Target, formylmethanofuran dehydrogenase subunit E from Halobacteria (possibly a single domain): MTITFTPIGHVRSPYDTPADVDHDAVDETTGEIVLEGDYEDGLEGIDDFSHIVVFAHLDEIDEYRPIARPPHADDLEVGTFATRSPHRPNPLAQTTVELLECDGTTLHVKGLDLVDGTPVIDVKPYVGSIDDEDVSFGWLEDL

Starting binder, a nanobody: DVQLVESGGGLVQPGGSLRLSCAASESILSINKVAWYRQGPGEQRELVAVITRSDSLYYADSVKGRFTISRDNAKNMVYLLMSNLRPEDTAVYYCNRSTSGPWGQGTQVTVSS

Co-folded model of the target and the binder:
């Protein structure tokens, strides 16, 4: 059985390819999430949220790798589902960004790590539902 | 309900400077952001600059490098310092937290030789 998604918009960013992503400056990178005009009414109320979550399709990824070697973790190998590696069976990205302004169907955002033209599948507000004291981050805590 | 009131507009020559003020009726940190917009004669309102509660900044391409948005939390003020003004910057300027309204009266900036 196949599940099909229709993009609702696309990313505008300063990154033309994944290699252009400046990992030291991602938190400061601004860009836009541009939705199709049919979705304007669905953005009502989003402007009051400080952060949103963008779901995108990494259409340049064509290979699943079940074991990942995370950056900055010498010799560590972990299952890909225990990482945020893009080399997944369905290369879906989940990126949390600061919402600077919603102008019509254009969302101006900061903290963007997606290349220009990346298809957007969905947008949701960022909400906190788990207390920080109840959270652990697995192998990331040993870095 | 936070009320925002614009002031500081005026007539300046091209290349001049102005500082616009946006006064909040309550703590400015009670809202997520403050943005400046402008509307020229016969034009649609356009976004100029944003400052968020976490001090993230946005500038429209037409004003980058010339305008500076800032906030004074103790005074509940947001400022727009406009430098190297051009005739195309002539507009009524508004500050607001949301494009859905309500809008204030704005403050007129006129750049004329």
């Amino acid at each position: 059985m196949t599940i099909t998604f229709t993009p609702i918009g696309h990313v505008r960013s300063p990154y033309d390819t994944p290699a252009d992503v400046d990992h030291d400056a991602v938190d400061e990178t601004t860009g836009e999430i541009v939705l199709e005009g049919d979705y304007e009414d669905g953005l009502e109320g989003i402007d009051d949220f400080s952060h949103i979550v963008v779901f995108a399709h990494l259409d340049e990824i064509d290979e699943y790798r079940p074991i990942a070697r995370p950056p900055h973790a010498d010799d560590l190998e972990v299952g890909t589902f225990a990482t945020r590696s893009p080399h997944r069976p369905n290369p879906l990205a989940q990126t949390t960004v600061e919402l600077l302004e919603c102008d019509g169907t254009t969302l101006h955002v900061k903290g963007l790590d997606l290349v220009d033209g990346t298809p957007v599948i969905d947008v949701k507000p960022y909400v906190g539902s788990i207390d920080d004291e109840d959270v652990s981050f697995g192998w990331l805590e040993d870095l | 309900d936070v009320q925002l009131v614009e002031s500081g507009g005026g007539l300046v020559q091209p290349g001049g400077s102005l500082r616009l003020s946006c006064a909040a009726s309550e703590s400015i940190l009670s809202i997520n952001k403050v943005a400046w917009y402008r509307q020229g004669p016969g034009e649609q309102r356009e976004l100029v600059a944003v400052i968020t509660r976490s001090d993230s900044l946005y500038y429209a391409d037409s004003v980058k490098g010339r305008f500076t948005i800032s906030r004074d939390n103790a005074k509940n003020m947001v400022y727009l310092l406009m430098s190297n003004l051009r005739p195309e910057d002539t507009a009524v300027y508004y500050c607001n937290r949301s494009t859905s309204g309500p809008w204030g009266q704005g403050t007129q900036v006129t750049v004329s030789s």

The site is largely acidic. It spans the target's helical Asp47 and Asp48, the adjoining loop, and strands bearing Glu98, Leu100, Glu101, His108 and Lys110. The nanobody initially meets it with CDR1, CDR2 and the framework residues Tyr37 and Leu47. Numbering is sequential along each chain, not by antibody convention, and mutations always refer to the binder. Every structure and effect on binding described here is computed rather than measured.

## Candidate 1

Ser56Asp/Ser98His produces weaker predicted binding. Binder Ser56 hydrogen-bonds to target Glu98 and Lys110, while binder Ser98 only grazes target Asp47. The variant has no reliable pose, but an aspartate beside the target's Glu98 would plausibly be repelled.

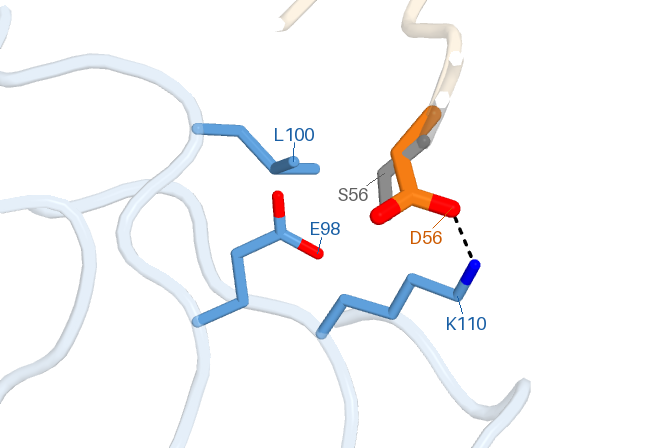
Ser56Asp near target Glu98, Leu100 and Lys110, with the old side chain gray, the new one orange and target residues blue. These views use one predicted model apiece and draw its polar contacts as dashes; the discussion ignores those that don't recur across predictions.

## Candidate 2

For Asn32Asp/Lys33Ile/Ser54Ala, predicted binding is lower. The original residues respectively pack against target Ser50, form salt bridges with target Asp47 and Glu101, and hydrogen-bond to target Glu98. No dependable complex emerges, perhaps because the binder becomes more negative opposite an acidic surface.

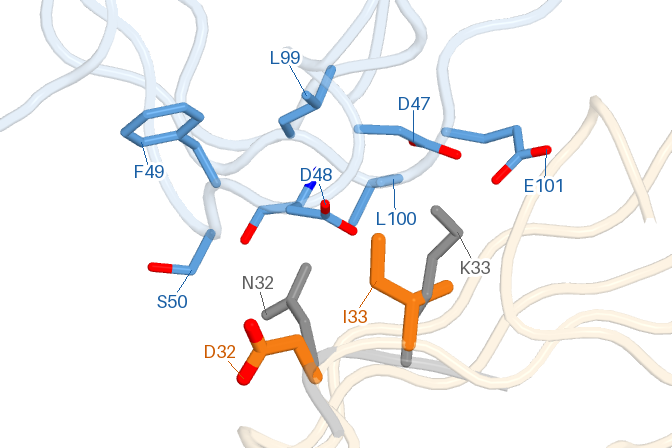
Asn32Asp/Lys33Ile, laid onto the earlier pose, near target Asp47, Ser50 and Glu101.

## Candidate 3

With Lys33Ser/Val50Asn/Thr99Lys, binding is expected to decrease. Binder Lys33 loses its charge, and the other mutations alter residues that brush target Glu101. The new lysine might seem suited to these acids, but the placement is uncertain and the contacts do not single out a cause.

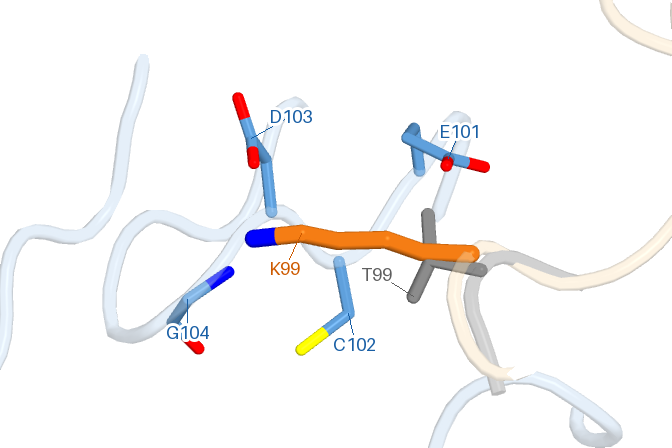
Thr99Lys, laid onto the earlier pose, near target Glu101, Cys102, Asp103 and Gly104.

## Candidate 4

The Asn32Pro/Gly101Arg variant is predicted to outperform the starting design. Binder Pro32 keeps the packing against target Ser50 and may stiffen CDR1. Binder Arg101 forms a salt bridge with target Asp48, where glycine made no lasting contact, and binder Arg97 joins it. At target Asp47, binder Ser98 gains a hydrogen bond and binder Lys33 trades its salt bridge for a bond to the backbone. Better charge pairing is a likely contributor, though neither mutation is isolated. Both are carried forward.

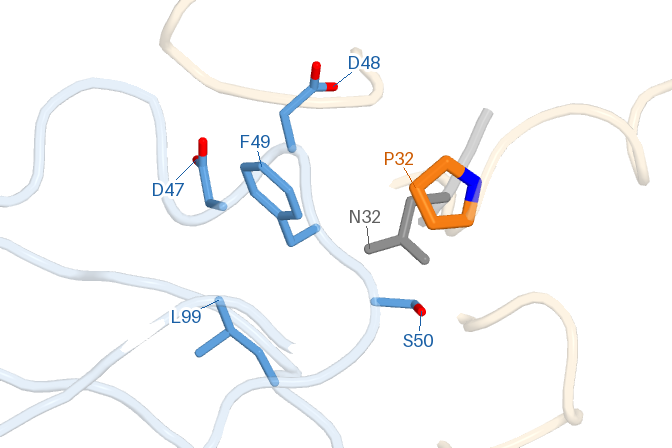
Asn32Pro near target Asp47, Asp48, Phe49 and Ser50.

## Candidate 5

The Thr52Tyr/Tyr58Leu/Arg97Leu variant is modelled to bind far less tightly than the best design so far. It replaces the threonine bonded to target Glu98, the ring lying on target Leu100 and His108, and an arginine paired with target Asp48. Any of these losses could explain its failure to settle into a clear pose.

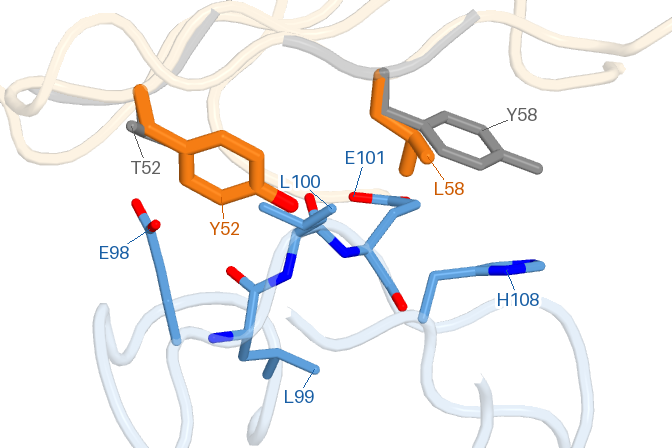
Thr52Tyr/Tyr58Leu, laid onto the earlier pose, near target Glu98, Leu100 and His108.

## Candidate 6

In silico, Ser56Gly/Tyr58Gly/Thr99Val should lower affinity sharply. The glycines remove the hydroxyl bonded to target Glu98 and Lys110 and the ring covering target Leu100 and His108. Valine resembles threonine in shape but lacks its hydroxyl for bonding to target Asp47. The pose is unresolved, and stripping CDR2 of these side chains is a plausible reason.

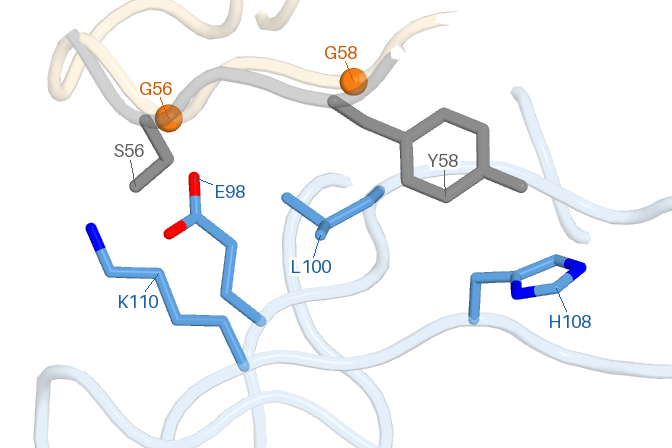
Ser56Gly/Tyr58Gly near target Glu98, Leu100, His108 and Lys110.

## Candidate 7

Thr52Asp/Ser56Ala/Ser100His yields much weaker predicted binding. Binder Ser100 only skims the target around Asp47, whereas binder Thr52 and Ser56 both hydrogen-bond to target Glu98. Exchanging these hydroxyls for a like charge and a methyl group probably disfavors the complex, which cannot be placed with confidence.

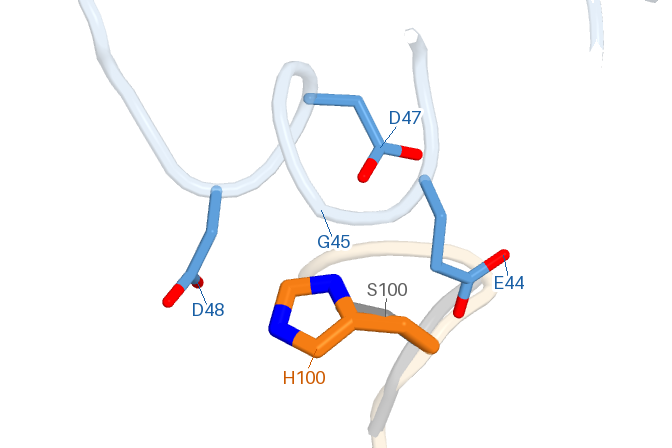
Ser100His, laid onto the earlier pose, near target Glu44, Gly45, Asp47 and Asp48.

## Candidate 8

For Pro32Asn/Lys33Arg, computed binding is lower. The proline against target Ser50 reverts, and the lysine bridging to target Glu101 becomes bulkier while staying positive. No trustworthy pose results, suggesting that charge alone is insufficient and that CDR1 shape matters.

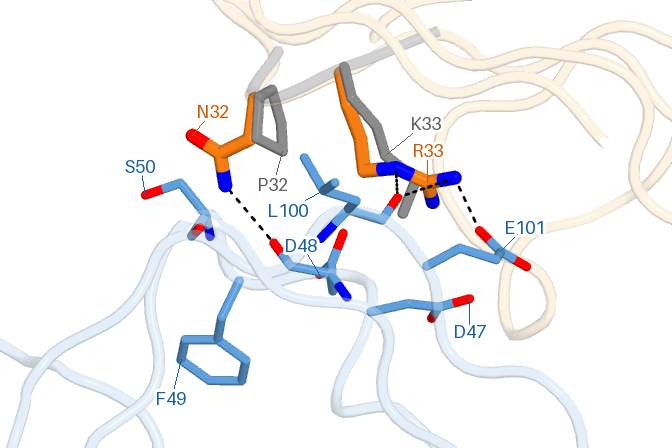
Pro32Asn/Lys33Arg near target Asp47, Ser50 and Glu101.

## Candidate 9

With Tyr58Phe/Arg97Lys/Ser98Leu, binding is expected to fall steeply. The first two mutations are conservative, retaining a ring for target Leu100 and His108 and a charge for target Asp48, although lysine offers fewer hydrogen bonds than arginine. Leucine replaces a hydroxyl bonded to target Asp47 with hydrophobic bulk, which may suit that acid poorly. The binding mode is undetermined.

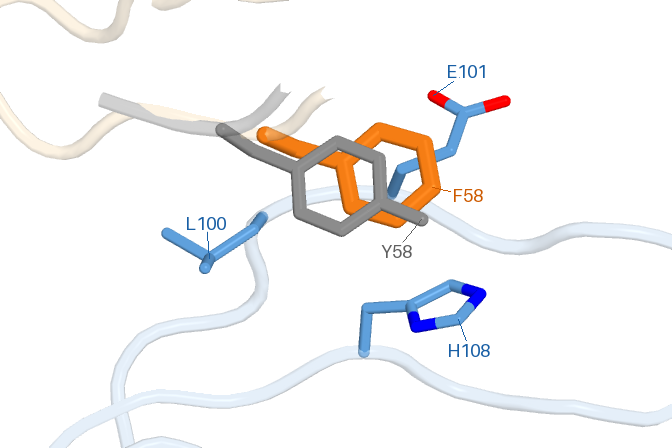
Tyr58Phe near target Leu100, Glu101 and His108.

## Candidate 10

The Ser56Tyr/Leu57Trp/Ser98Lys variant is predicted to underperform the best design so far by a wide margin. Binder Leu57 scarcely reaches target Leu100, but both serines make short-reach hydrogen bonds, to target Glu98 and Lys110 and to target Asp47 respectively. Larger residues may not fit there, and no convincing pose is found.

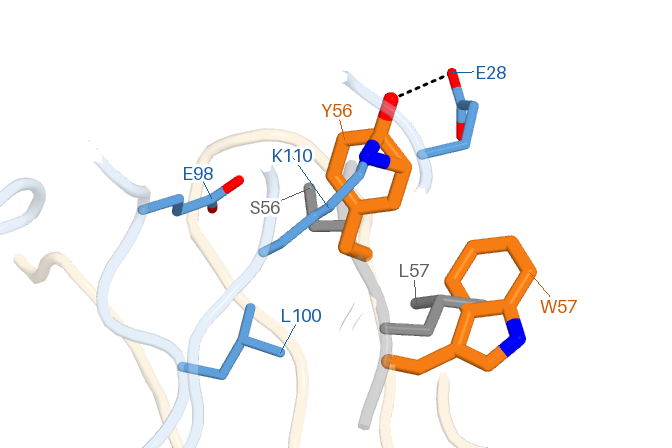
Ser56Tyr/Leu57Trp near target Glu28, Glu98, Leu100 and Lys110.

## Candidate 11

The Lys33Trp/Val50Phe variant is modelled to bind much less tightly. Binder Lys33 bonds to the target's Asp47 backbone and Glu101 side chain, and binder Val50 lightly contacts target Leu100 and Glu101. Two aromatic rings may overcrowd this region, though the pose is too uncertain to show it.

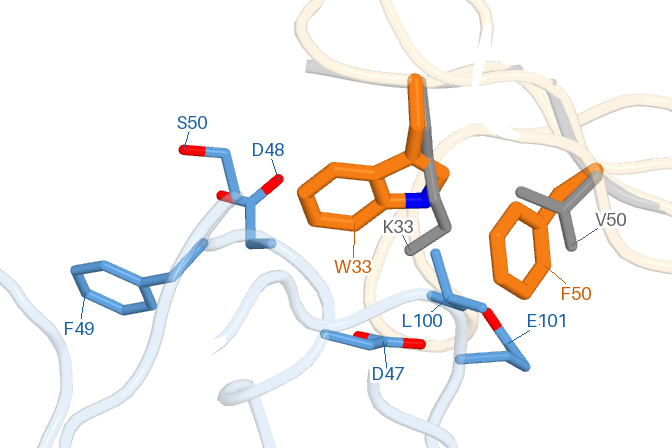
Lys33Trp/Val50Phe, laid onto the earlier pose, near target Asp47, Leu100 and Glu101.

## Candidate 12

In silico, Ser54Ala/Ser98Gly should raise affinity. The serines give up hydrogen bonds to target Glu98 and Asp47 respectively, and their replacements make only glancing contact. Binder Tyr58 also leaves target Leu100, and binder Thr99 loses a bond to target Asp47. In exchange, binder Pro32 packs against target Asp48, binder Lys33 packs against target Glu101, and the binder's Ser100 backbone bonds to target Asp47. Glycine may let CDR3 settle more comfortably, but the contacts do not fully explain the gain. Both mutations are retained.

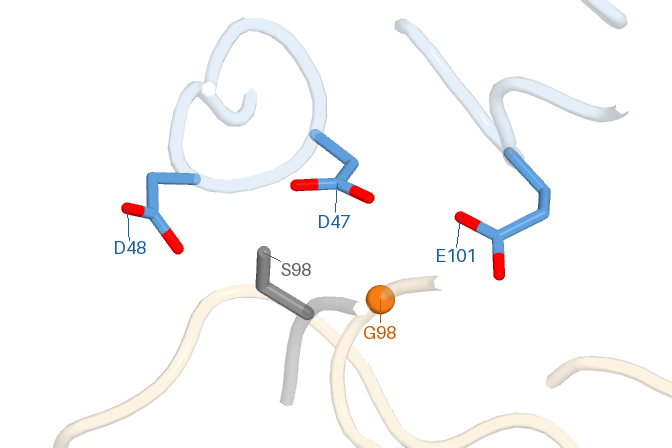
Ser98Gly near target Asp47, Asp48 and Glu101.

## Candidate 13

Ala35Ile/Tyr58Ser produces far weaker predicted binding. Isoleucine adds branched bulk where alanine just reaches target Glu101, and serine removes the ring resting on target His108. Crowding or lost packing could each account for the absence of a well-defined pose.

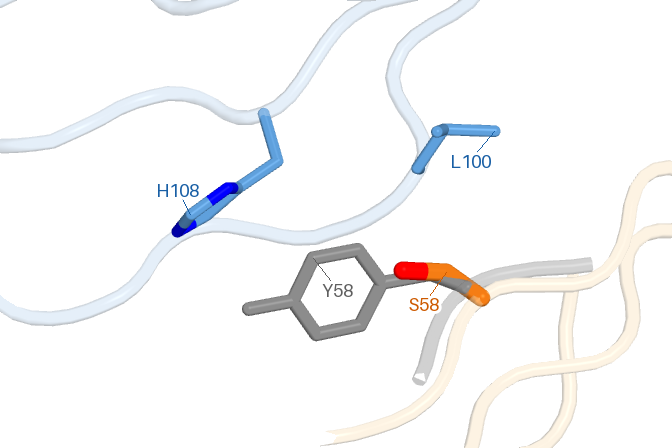
Tyr58Ser near target Leu100 and His108.

## Candidate 14

For Lys33Arg/Thr99Ser/Arg101Gly, predicted binding is lower. Binder Arg33 bonds to the backbone of target Asp47, Phe49 and Leu99 but lacks lysine's salt bridge to target Glu101. Binder Ser99 bonds to the target's Cys102 backbone, whereas threonine engaged target Asp47. Binder Gly101 forfeits the salt bridge to target Asp48, and binder Ser100 lets go of target Asp47. The new bonds and some extra packing apparently do not offset these losses.

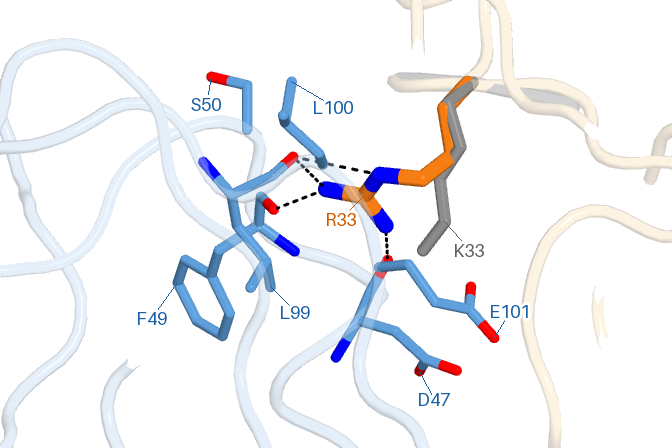
Lys33Arg near target Asp47, Phe49, Leu99 and Glu101.

## Candidate 15

With Ile31Leu/Lys33Gly/Thr99Ser, binding is expected to increase greatly. Binder position 31 has no persistent contact before or after, and Gly33 abandons all of lysine's contacts. Binder Ser99 leaves target Asp47, pairs backbone to backbone with target Cys102, packs against target Asp103 and bonds to the target's Gly104 backbone. Packing also grows from binder Pro32, Ala35 and Tyr37 onto target Phe49, Glu101 and Asp103 respectively, while binder Ser100 releases target Asp47.

Binder Arg97, no longer paired with target Asp48, forms a salt bridge with target Glu101 and bonds to the backbone of target Asp47, Phe49, Leu99 and Leu100. Removing the lysine probably makes room for this arginine to assume its role, although no mutation is tested alone. All three are carried forward.

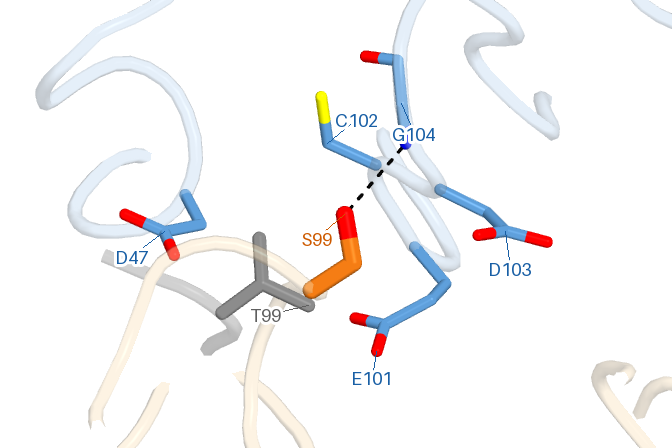
Thr99Ser near target Asp47, Cys102, Asp103 and Gly104.

## Candidate 16

The Pro32Ala/Ser56Ala variant is predicted to fall far short of the best design so far. Binder Ala32 keeps contact with target Ser50 but loses proline's packing against target Asp48 and Phe49. Binder Ala56 cannot hydrogen-bond to target Glu98 or Lys110, and binder Arg97 loses its bond to the target's Phe49 backbone. Both sides of the interface appear to loosen.

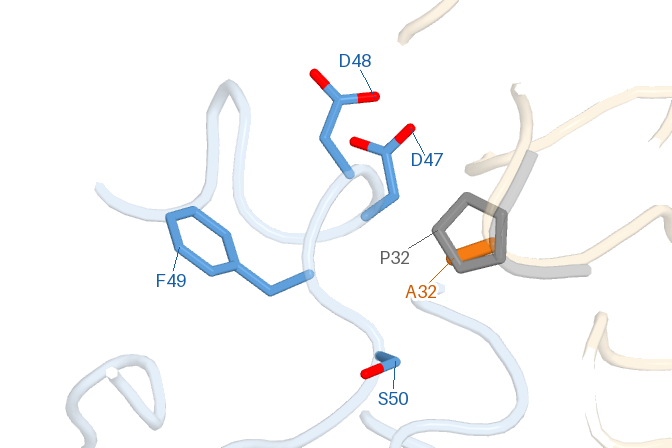
Pro32Ala near target Asp47, Asp48, Phe49 and Ser50.

## What the target favors

The best design overall is candidate 15, which carries Ile31Leu/Asn32Pro/Lys33Gly/Ser54Ala/Ser98Gly/Thr99Ser/Gly101Arg. It has a confidently modelled interface and is predicted to bind far better than the starting nanobody.

Final sequence: DVQLVESGGGLVQPGGSLRLSCAASESILSLPGVAWYRQGPGEQRELVAVITRADSLYYADSVKGRFTISRDNAKNMVYLLMSNLRPEDTAVYYCNRGSSRPWGQGTQVTVSS

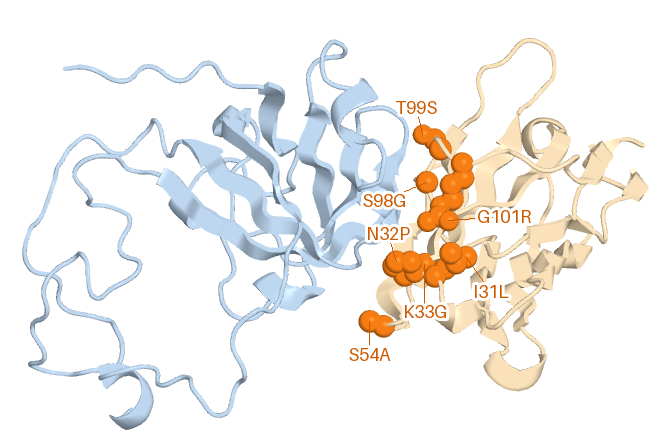
The final complex, with the target pale blue, the binder pale orange and side chains that differ from the start as orange spheres.

The predictions favor well-placed arginines in CDR3: binder Arg97 for target Glu101 and the nearby backbone, and binder Arg101 for target Asp47 and Asp48. Small binder residues accompany them, with Gly33 apparently providing room, and Gly98 and Ser99 bonding along the target from Glu101 to Gly104. Binder Pro32 packs against the target from Asp48 to Ser50.

The modelled interface also favors small hydroxyl side chains at binder positions 52 and 56 for target Glu98, with Ser56 reaching target Lys110 too. Binder Tyr58 and Leu47 pack against target His108, and binder Tyr37 hydrogen-bonds to target Glu101. The binder's original Lys33 and Ser54 contacts appear dispensable.

Because mutations always come in groups, the cautions are inferences. The predictions argue against adding acidic residues opposite the target's carboxylates, replacing binder Thr52, Ser56, Tyr58 or Arg97, giving up Pro32 or Arg101, and introducing bulky side chains at binder positions 33, 35, 50 and 98.